# Designing an antibody against a mycobacterial AMP-binding enzyme domain

The target is the AMP-binding enzyme C-terminal domain-containing protein from Mycobacterium.

Target sequence: MIVRGGFKIAPETVVRVLRGHEAVADAAVAGIPDQRLGQIPVAGVELRAGASTTPDKLREHCRSTLTPYEVPAEIYIVDKLPRGAALKIDRRQLIAMLESRRKEPRCARRNMSGNH

Starting antibody Fv, numbered sequentially along each chain: VH: EVQLVESGGGLVQPGGSLRLSCAASGYTYGIGALHWVRQAPGKGLEWIGGIDTDVPYAIFSPKFKGRFTISADTSKNTAYLQMNSLRAEDTAVYYCARVLNNPGFVYWGQGTLVTVSS VL: DIQMTQSPSSLSASVGDRVTITCRASSSVDDDSLHWYQQKPGKAPKLLIYSASNLASGVPSRFSGSRSGTDFTLTISSLQPEDFATYYCQQNDNGYTFGQGTKVEIK

Here is the predicted structure of the unmutated complex.
């Protein structure tokens, strides 16, 4: 469960909506620490082979279904989501990856457009 | 450190309107998300609603939806509670409160008294 | 919304007594969604316990929280004169609701 400014968000609900986009092979969502809100929902997304989209288009897809506070604050398109030995998403590694991506300078993020 | 200060309380007649303010003071980050909680004299605490100022998006207790609205002005680090069609039972101290790193309300203002009386 | 029923509504106790306040939820509430507050007359509430059992910063260790099923308990192991106040539980699992409060008076 993610708590954004005191409002609870189920990560599973956000993942389900992201997976509903035709370009998305898999998605994972975590609560990332935020100085203003406590936590914000941040997503990592793997695309299907040959598919192309942008974080902004994925966020717009989310807006059509999710409440405004459930829409991921940031979406990162990644080559691979971190998985453990059972091929399930490793939550600790996911959070570390997403936090690392948030700290990268924007000019170093090729083909990425994020809303800050 | 962030402080919350409510203002705008006072005496108002039934059927009237009043706008409360909650000003956040302190550093750089703005108010983020802010909740309104009230307490009638000698009674318990009652959650009214909250707003995420980044979105912005307000959520209300079903009891207050329709008569009360919550808004924010991030340039002033201030959230507002607009109360319309006020009734005697709306007489209360109104608090603003903020959630941060843990899920409880860690920061509270001192409250502002609203009295609805003819 | 989930209703929170506190018991007792008031109590009187002596300094040094063990005090227990119970908050019952009308339906299941996650531990991370139940919190306890202390409020003294004329003051804003102060967070004591968050997520059922975690002490908020600066709260004395004589305060503790626990859960059994849908019943949540706040315990003061050895009541002090400064502990006279009203105590509220609050859930945020579905909406936000407070218990009606428990007034603790020191004899």
């Amino acid at each position: 469960m993610i708590v954004r400014g005191g409002f609870k968000i189920a990560p599973e609900t956000v993942v389900r909506v992201l997976r509903g986009h035709e370009a998305v092979a898999d998605a994972a969502v975590a609560g990332i620490p935020d100085q203003r809100l406590g936590q914000i929902p941040v997503a990592g997304v793997e695309l299907r082979a040959g598919a192309s989209t942008t974080p902004d288009k994925l966020r717009e897809h989310c807006r059509s279904t999710l409440t405004p506070y459930e829409v991921p604050a940031e979406i990162y398109i990644v080559d691979k989501l971190p998985r453990g030995a059972a091929l399930k998403i490793d939550r600790r590694q996911l959070i570390a990856m997403l936090e690392s991506r948030r700290k990268e300078p924007r000019c170093a993020r090729r083909n990425m457009s994020g809303n800050h | 450190e962030v402080q919350l200060v409510e203002s705008g309380g006072g005496l108002v007649q039934p059927g009237g309107s009043l706008r409360l303010s909650c000003a956040a003071s302190g550093y750089t980050y703005g108010i983020g998300a802010l909740h309104w909680v009230r307490q009638a004299p000698g009674k318990g605490l009652e959650w009214i609603g909250g707003i995420d100022t980044d979105v912005p998006y307000a959520i209300f207790s079903p009891k207050f939806k329709g008569r009360f609205t919550i808004s924010a002005d991030t340039s002033k680090n201030t959230a507002y509670l607009q109360m319309n069609s006020l009734r005697a039972e709306d007489t209360a101290v109104y608090y603003c409160a903020r959630v941060l790193n843990n899920p409880g309300f860690v920061y509270w203002g001192q409250g502002t008294l609203v009295t609805v009386s003819s | 919304d989930i209703q929170m029923t506190q018991s007792p509504s008031s109590l009187s106790a002596s300094v040094g007594d063990r005090v227990t306040i119970t908050c019952r939820a009308s339906s299941s509430v996650d531990d991370d969604s139940l919190h306890w507050y202390q409020q003294k007359p004329g003051k804003a509430p102060k967070l004591l316990i968050y997520s059922a059992s975690n002490l908020a910063s600066g709260v004395p260790s004589r305060f503790s929280g626990s859960r059994s099923g849908t019943d949540f308990t706040l315990t003061i192991s050895s009541l002090q004169p400064e502990d006279f106040a009203t105590y509220y539980c609050q859930q945020n699992d579905n909406g936000y609701t407070f218990g009606q409060g428990t007034k603790v008076e020191i004899k």

All structures and changes in binding described here are computed predictions, not laboratory measurements.

## The heavy-chain CDR-H2 loop

Heavy-chain P56 makes no stable contact with the target. What happens when P56D puts an aspartate there?

Result: The variant scores far above the starting design and becomes the baseline. D56 has no stable contact either, but neighbouring heavy-chain V55 now packs against target Y69. Removing proline's backbone constraint may let the loop settle better, though the contacts do not show whether aspartate itself matters.

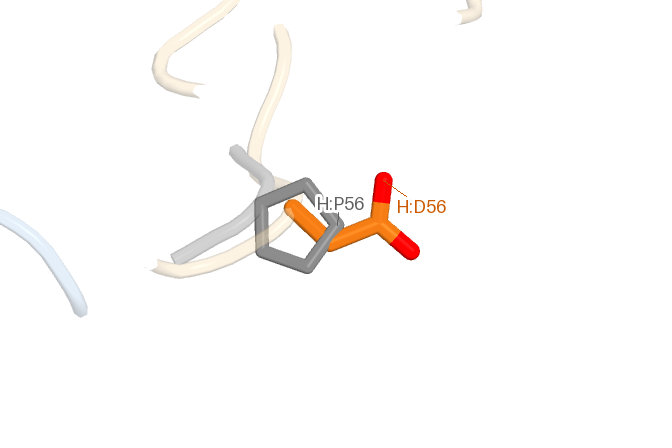
Heavy-chain P56D, with the old side chain in gray and the new in orange; target residues, blue in these close-ups, are too distant to be drawn. Only one of the repeated predictions is pictured each time, with dashes for its possible hydrogen bonds; the description keeps to bonds found in a majority of the models.

Heavy-chain Y57 rests against P68 and Y69 in a target helix. How does Y57R, trading the ring for a positive charge, fare?

Result: It scores far below the baseline, and no reliable pose emerges for the complex. A flexible, charged side chain is probably a poor partner for these proline and tyrosine rings.

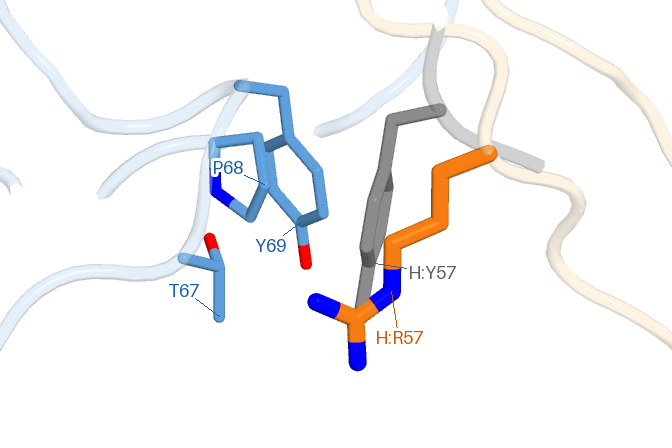
Heavy-chain Y57R with target T67, P68 and Y69.

Heavy-chain V55 touches the same P68 and Y69. What does the much larger tryptophan of V55W do?

Result: This variant falls far below the baseline, with no trustworthy placement on the target. The likely cause is crowding in a space that suits a compact valine.

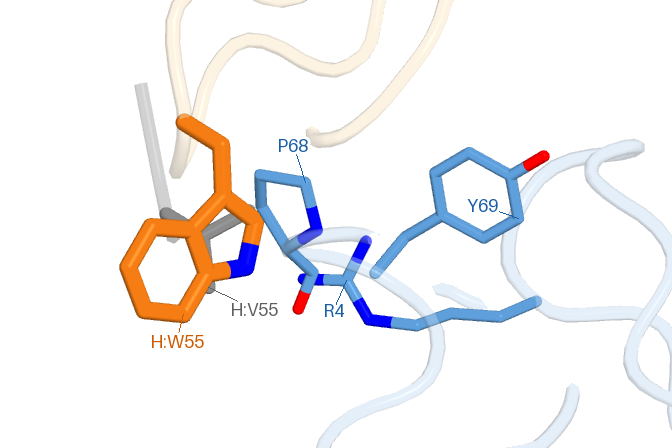
Heavy-chain V55W with target R4, P68 and Y69.

Heavy-chain D54 forms a salt bridge with target R36. What follows when D54Q removes the charge?

Result: The variant scores about level with the baseline, so D54 stays. Q54 packs against target R36 and L37, which may make up for the lost salt bridge.

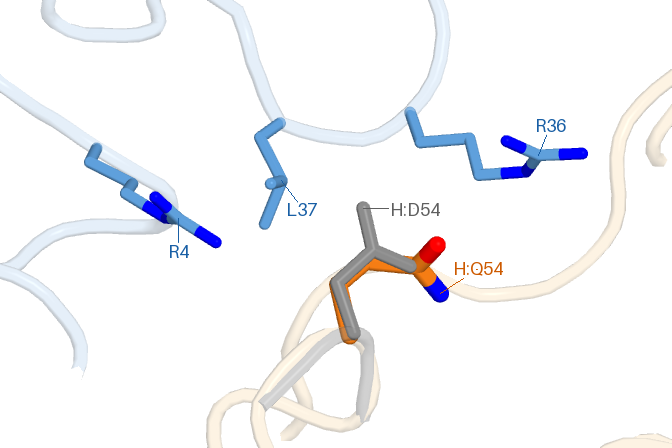
Heavy-chain D54Q with target R4, R36 and L37.

## Around target G5, G6 and F7

Light-chain Y96, in CDR-L3, lies against target G6 and hydrogen-bonds to its backbone. What is the effect of Y96F, which removes the hydroxyl?

Result: It scores above the baseline and is carried forward alongside heavy-chain P56D. F96 packs against both G6 and F7, while light-chain N92 picks up a hydrogen bond to the G6 backbone. The plain ring seems to fit better, with a neighbour taking over the polar role.

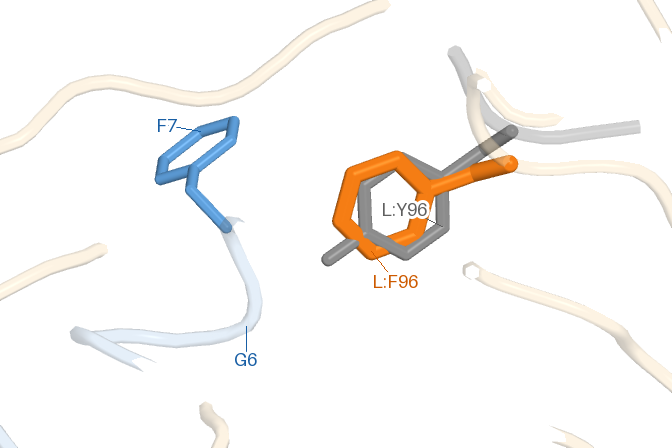
Light-chain Y96F with target G6 and F7.

With light-chain F96 now lying on target G6 and F7, how does the small, acidic replacement F96D compare?

Result: The variant scores below the baseline, and F96 remains. D96 holds no lasting contact, light-chain N92 loses its bond to G6, and heavy-chain D54 loses a contact it has in the baseline with target L37. This surface appears to favor a broad, nonpolar side chain.

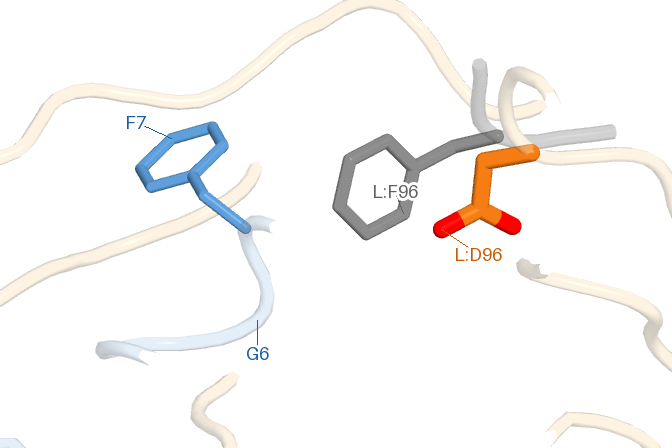
Light-chain F96D with target G6 and F7.

Heavy-chain H35, in CDR-H1, hydrogen-bonds to the backbone of target G5 and touches F7. Arginine can also donate hydrogen bonds, so what does H35R bring?

Result: The score drops far below the baseline, and the complex cannot be modelled with confidence. Arginine is probably too long, and its charge too costly to bury, where the target backbone comes so close.

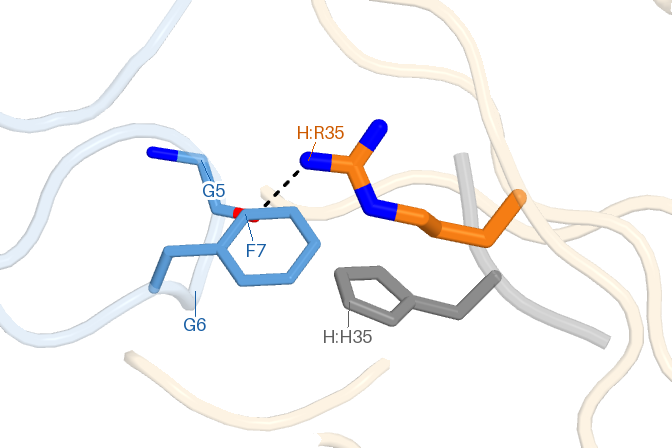
Heavy-chain H35R with target G5, G6 and F7.

## CDR-H2 beside target R4, P68 and Y69

Back at heavy-chain Y57, which sits on target P68 and Y69, what happens when Y57F takes away only the hydroxyl?

Result: The variant scores much the same as the baseline and is not adopted. F57 keeps the packing on both residues, suggesting that the hydroxyl contributes little.

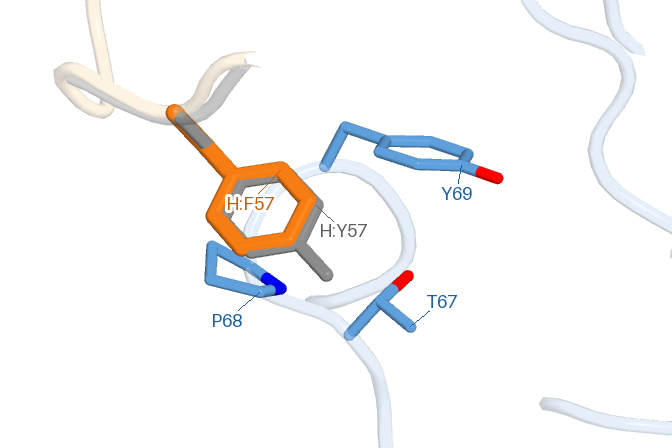
Heavy-chain Y57F with target T67, P68 and Y69.

And what if heavy-chain Y57N sets a short, neutral amide against that same pair?

Result: It scores below the baseline. N57 still reaches target P68 but no longer Y69. Together with the arginine and phenylalanine variants, this points to the aromatic ring as the useful feature.

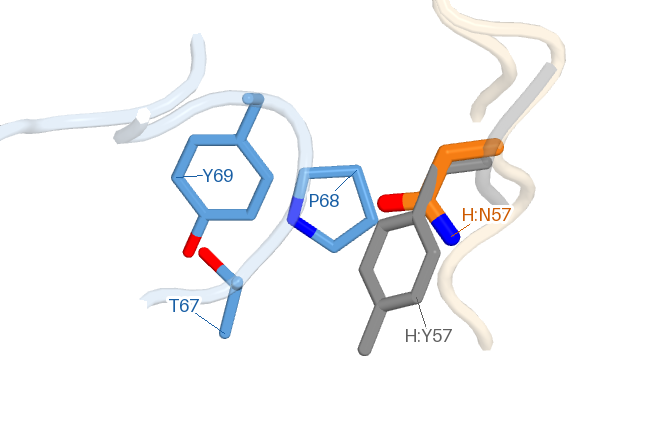
Heavy-chain Y57N with target T67, P68 and Y69.

Heavy-chain D52 makes a salt bridge with R4, on a target strand. How does the longer, uncharged glutamine of D52Q do?

Result: This variant lands far below the baseline. Q52 hydrogen-bonds to the R4 backbone and packs against target R4, F7 and Y69. The rest of the loop rearranges its contacts: heavy-chain D54 pairs with R4 but leaves L37, V55 leaves Y69, and Y57 gains T67. These new contacts apparently cannot replace a short acid placed right at R4.

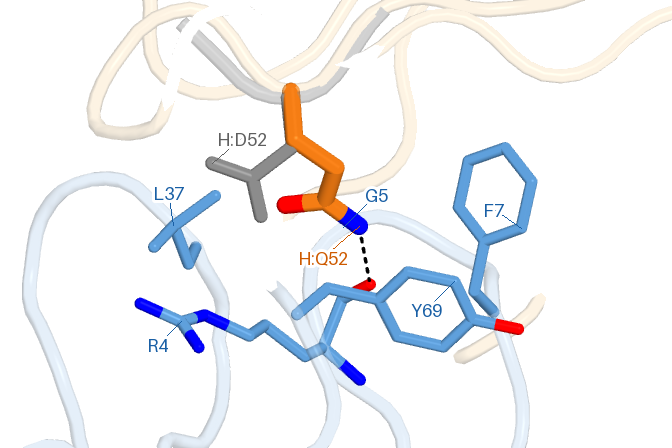
Heavy-chain D52Q with target R4, G5, F7, L37 and Y69.

## Target R36 and L37, and the F7–K8 strand

Heavy-chain G32, in CDR-H1, only grazes target R36 and L37. What comes of giving it a long, nonpolar side chain with G32M?

Result: The variant scores far below the baseline. M32 does pack against both residues, and heavy-chain D54 gains a salt bridge with target R4, so the contacts alone do not explain the drop. The loop may need glycine's small size or its backbone freedom.

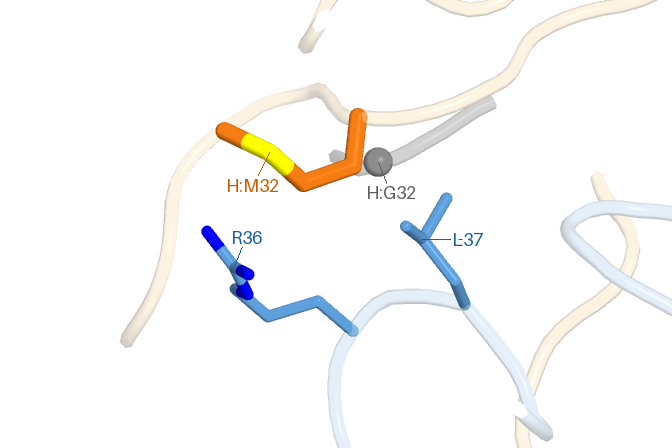
Heavy-chain G32M with target R36 and L37.

Light-chain D93, in CDR-L3, forms a salt bridge with target K8. What does its neutral counterpart, D93N, do to the score?

Result: The score is essentially unchanged, and the baseline stands. N93 hydrogen-bonds to K8 instead. Light-chain D30 and D32 also pair with this lysine, which probably makes the charge at 93 dispensable.

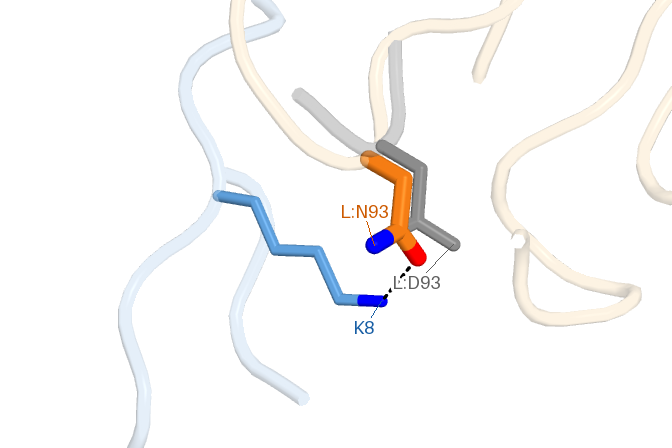
Light-chain D93N with target K8.

Returning to heavy-chain G32 and its faint contact with target R36 and L37, how does G32N, smaller and more polar than methionine, fare?

Result: It scores far below the baseline, even though N32 packs on both residues and hydrogen-bonds to the R36 backbone. Since polar and nonpolar replacements both do badly, losing glycine itself is the likelier problem.

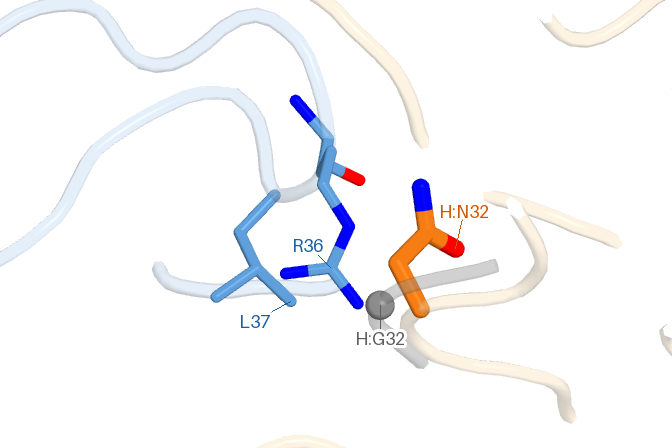
Heavy-chain G32N with target R36 and L37.

Heavy-chain I59, in CDR-H2, touches target F7 and Y69. What happens when I59L moves the branch in the side chain?

Result: The variant roughly ties the baseline, which keeps I59. L59 holds F7 but lets go of Y69, and heavy-chain D54 loses target L37. Nonpolar contact with F7 may be enough here.

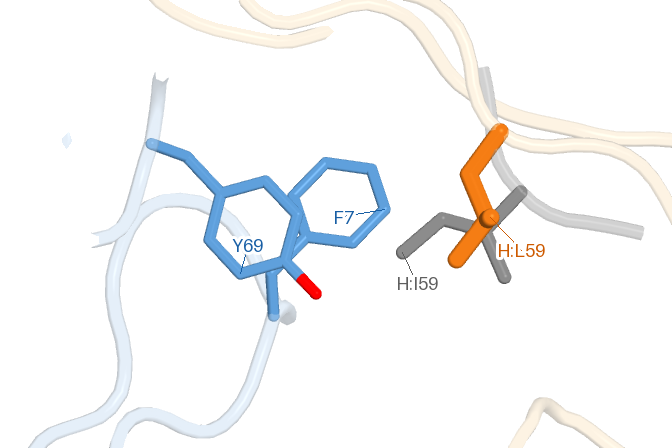
Heavy-chain I59L with target F7 and Y69.

In the present baseline, heavy-chain D54 pairs with target R36 and leans on L37. What is the effect of lengthening the acid with D54E?

Result: It scores on a par with the baseline and is set aside. E54 keeps the salt bridge and packs against R36 and L37. Given the glutamine variant too, this position seems tolerant in both length and charge.

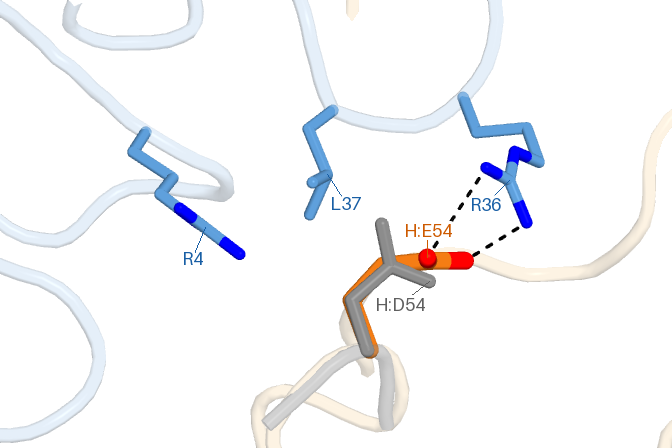
Heavy-chain D54E with target R4, R36 and L37.

Heavy-chain R98, in CDR-H3, hydrogen-bonds to the backbone of target R36. How does lysine compare in R98K?

Result: The score barely moves, so R98 stays. K98 makes the same backbone bond, suggesting that either long, basic donor will serve.

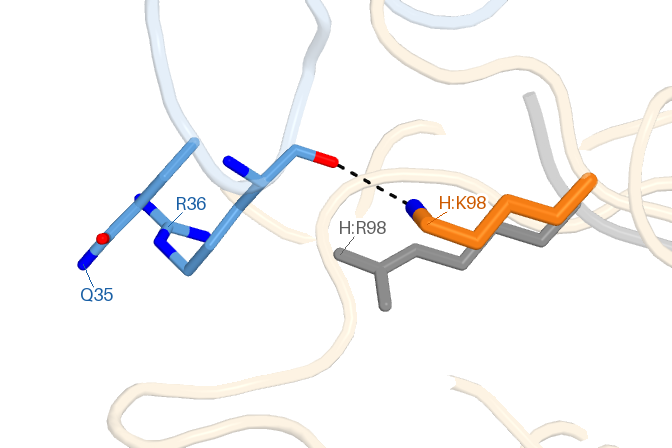
Heavy-chain R98K with target Q35 and R36.

What if G32R places a long, positive side chain at heavy-chain G32, where the glycine just brushes target R36 and L37?

Result: The variant scores far below the baseline and yields no dependable pose. Repulsion from R36 may contribute, but the neutral replacements also lose heavily, so a need for glycine is the simplest reading.

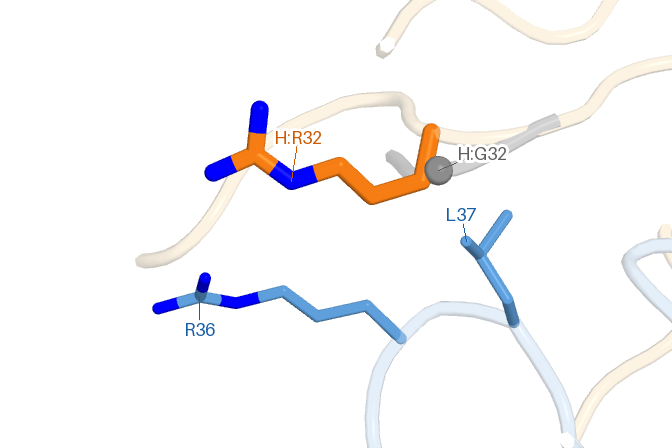
Heavy-chain G32R with target R36 and L37.

## What the predictions favor

The best design carries heavy-chain P56D and light-chain Y96F. It scores far above the start, and its interface is predicted with moderate confidence.

Final sequence: VH: EVQLVESGGGLVQPGGSLRLSCAASGYTYGIGALHWVRQAPGKGLEWIGGIDTDVDYAIFSPKFKGRFTISADTSKNTAYLQMNSLRAEDTAVYYCARVLNNPGFVYWGQGTLVTVSS VL: DIQMTQSPSSLSASVGDRVTITCRASSSVDDDSLHWYQQKPGKAPKLLIYSASNLASGVPSRFSGSRSGTDFTLTISSLQPEDFATYYCQQNDNGFTFGQGTKVEIK

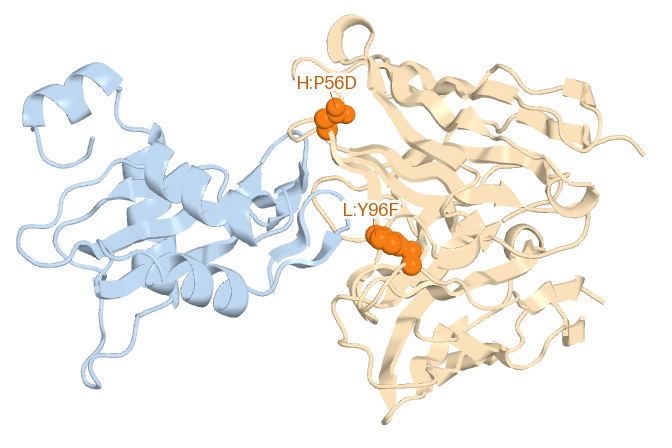
The final complex, with the target in pale blue, the binder in pale orange and the side chains that differ from the start as orange spheres.

The predictions favor a close fit around target R4 to F7: a short acid at heavy-chain 52 for R4, histidine at heavy-chain 35 for the G5 backbone, and phenylalanine at light-chain 96 over G6 and F7. Target P68 and Y69 are best met by a compact valine at heavy-chain 55 and an aromatic ring at 57, with aspartate preferred to proline between them. Isoleucine or leucine suits heavy-chain 59, beside F7.

Target K8 sits among light-chain acids, of which D93 can give up its charge. Near target R36, heavy-chain 54 accepts aspartate, glutamate or glutamine, and heavy-chain 98 accepts arginine or lysine. Heavy-chain Y29 also engages target Q35 and R36, though its importance is untested.

The predictions argue against replacing heavy-chain G32, putting arginine at heavy-chain 35 or 57, enlarging heavy-chain 55 to tryptophan, swapping heavy-chain D52 for glutamine, or exchanging the rings at heavy-chain 57 and light-chain 96 for small polar groups. On this target, extra contacts do not by themselves improve predicted binding, and the size and placement of each side chain appear to matter more.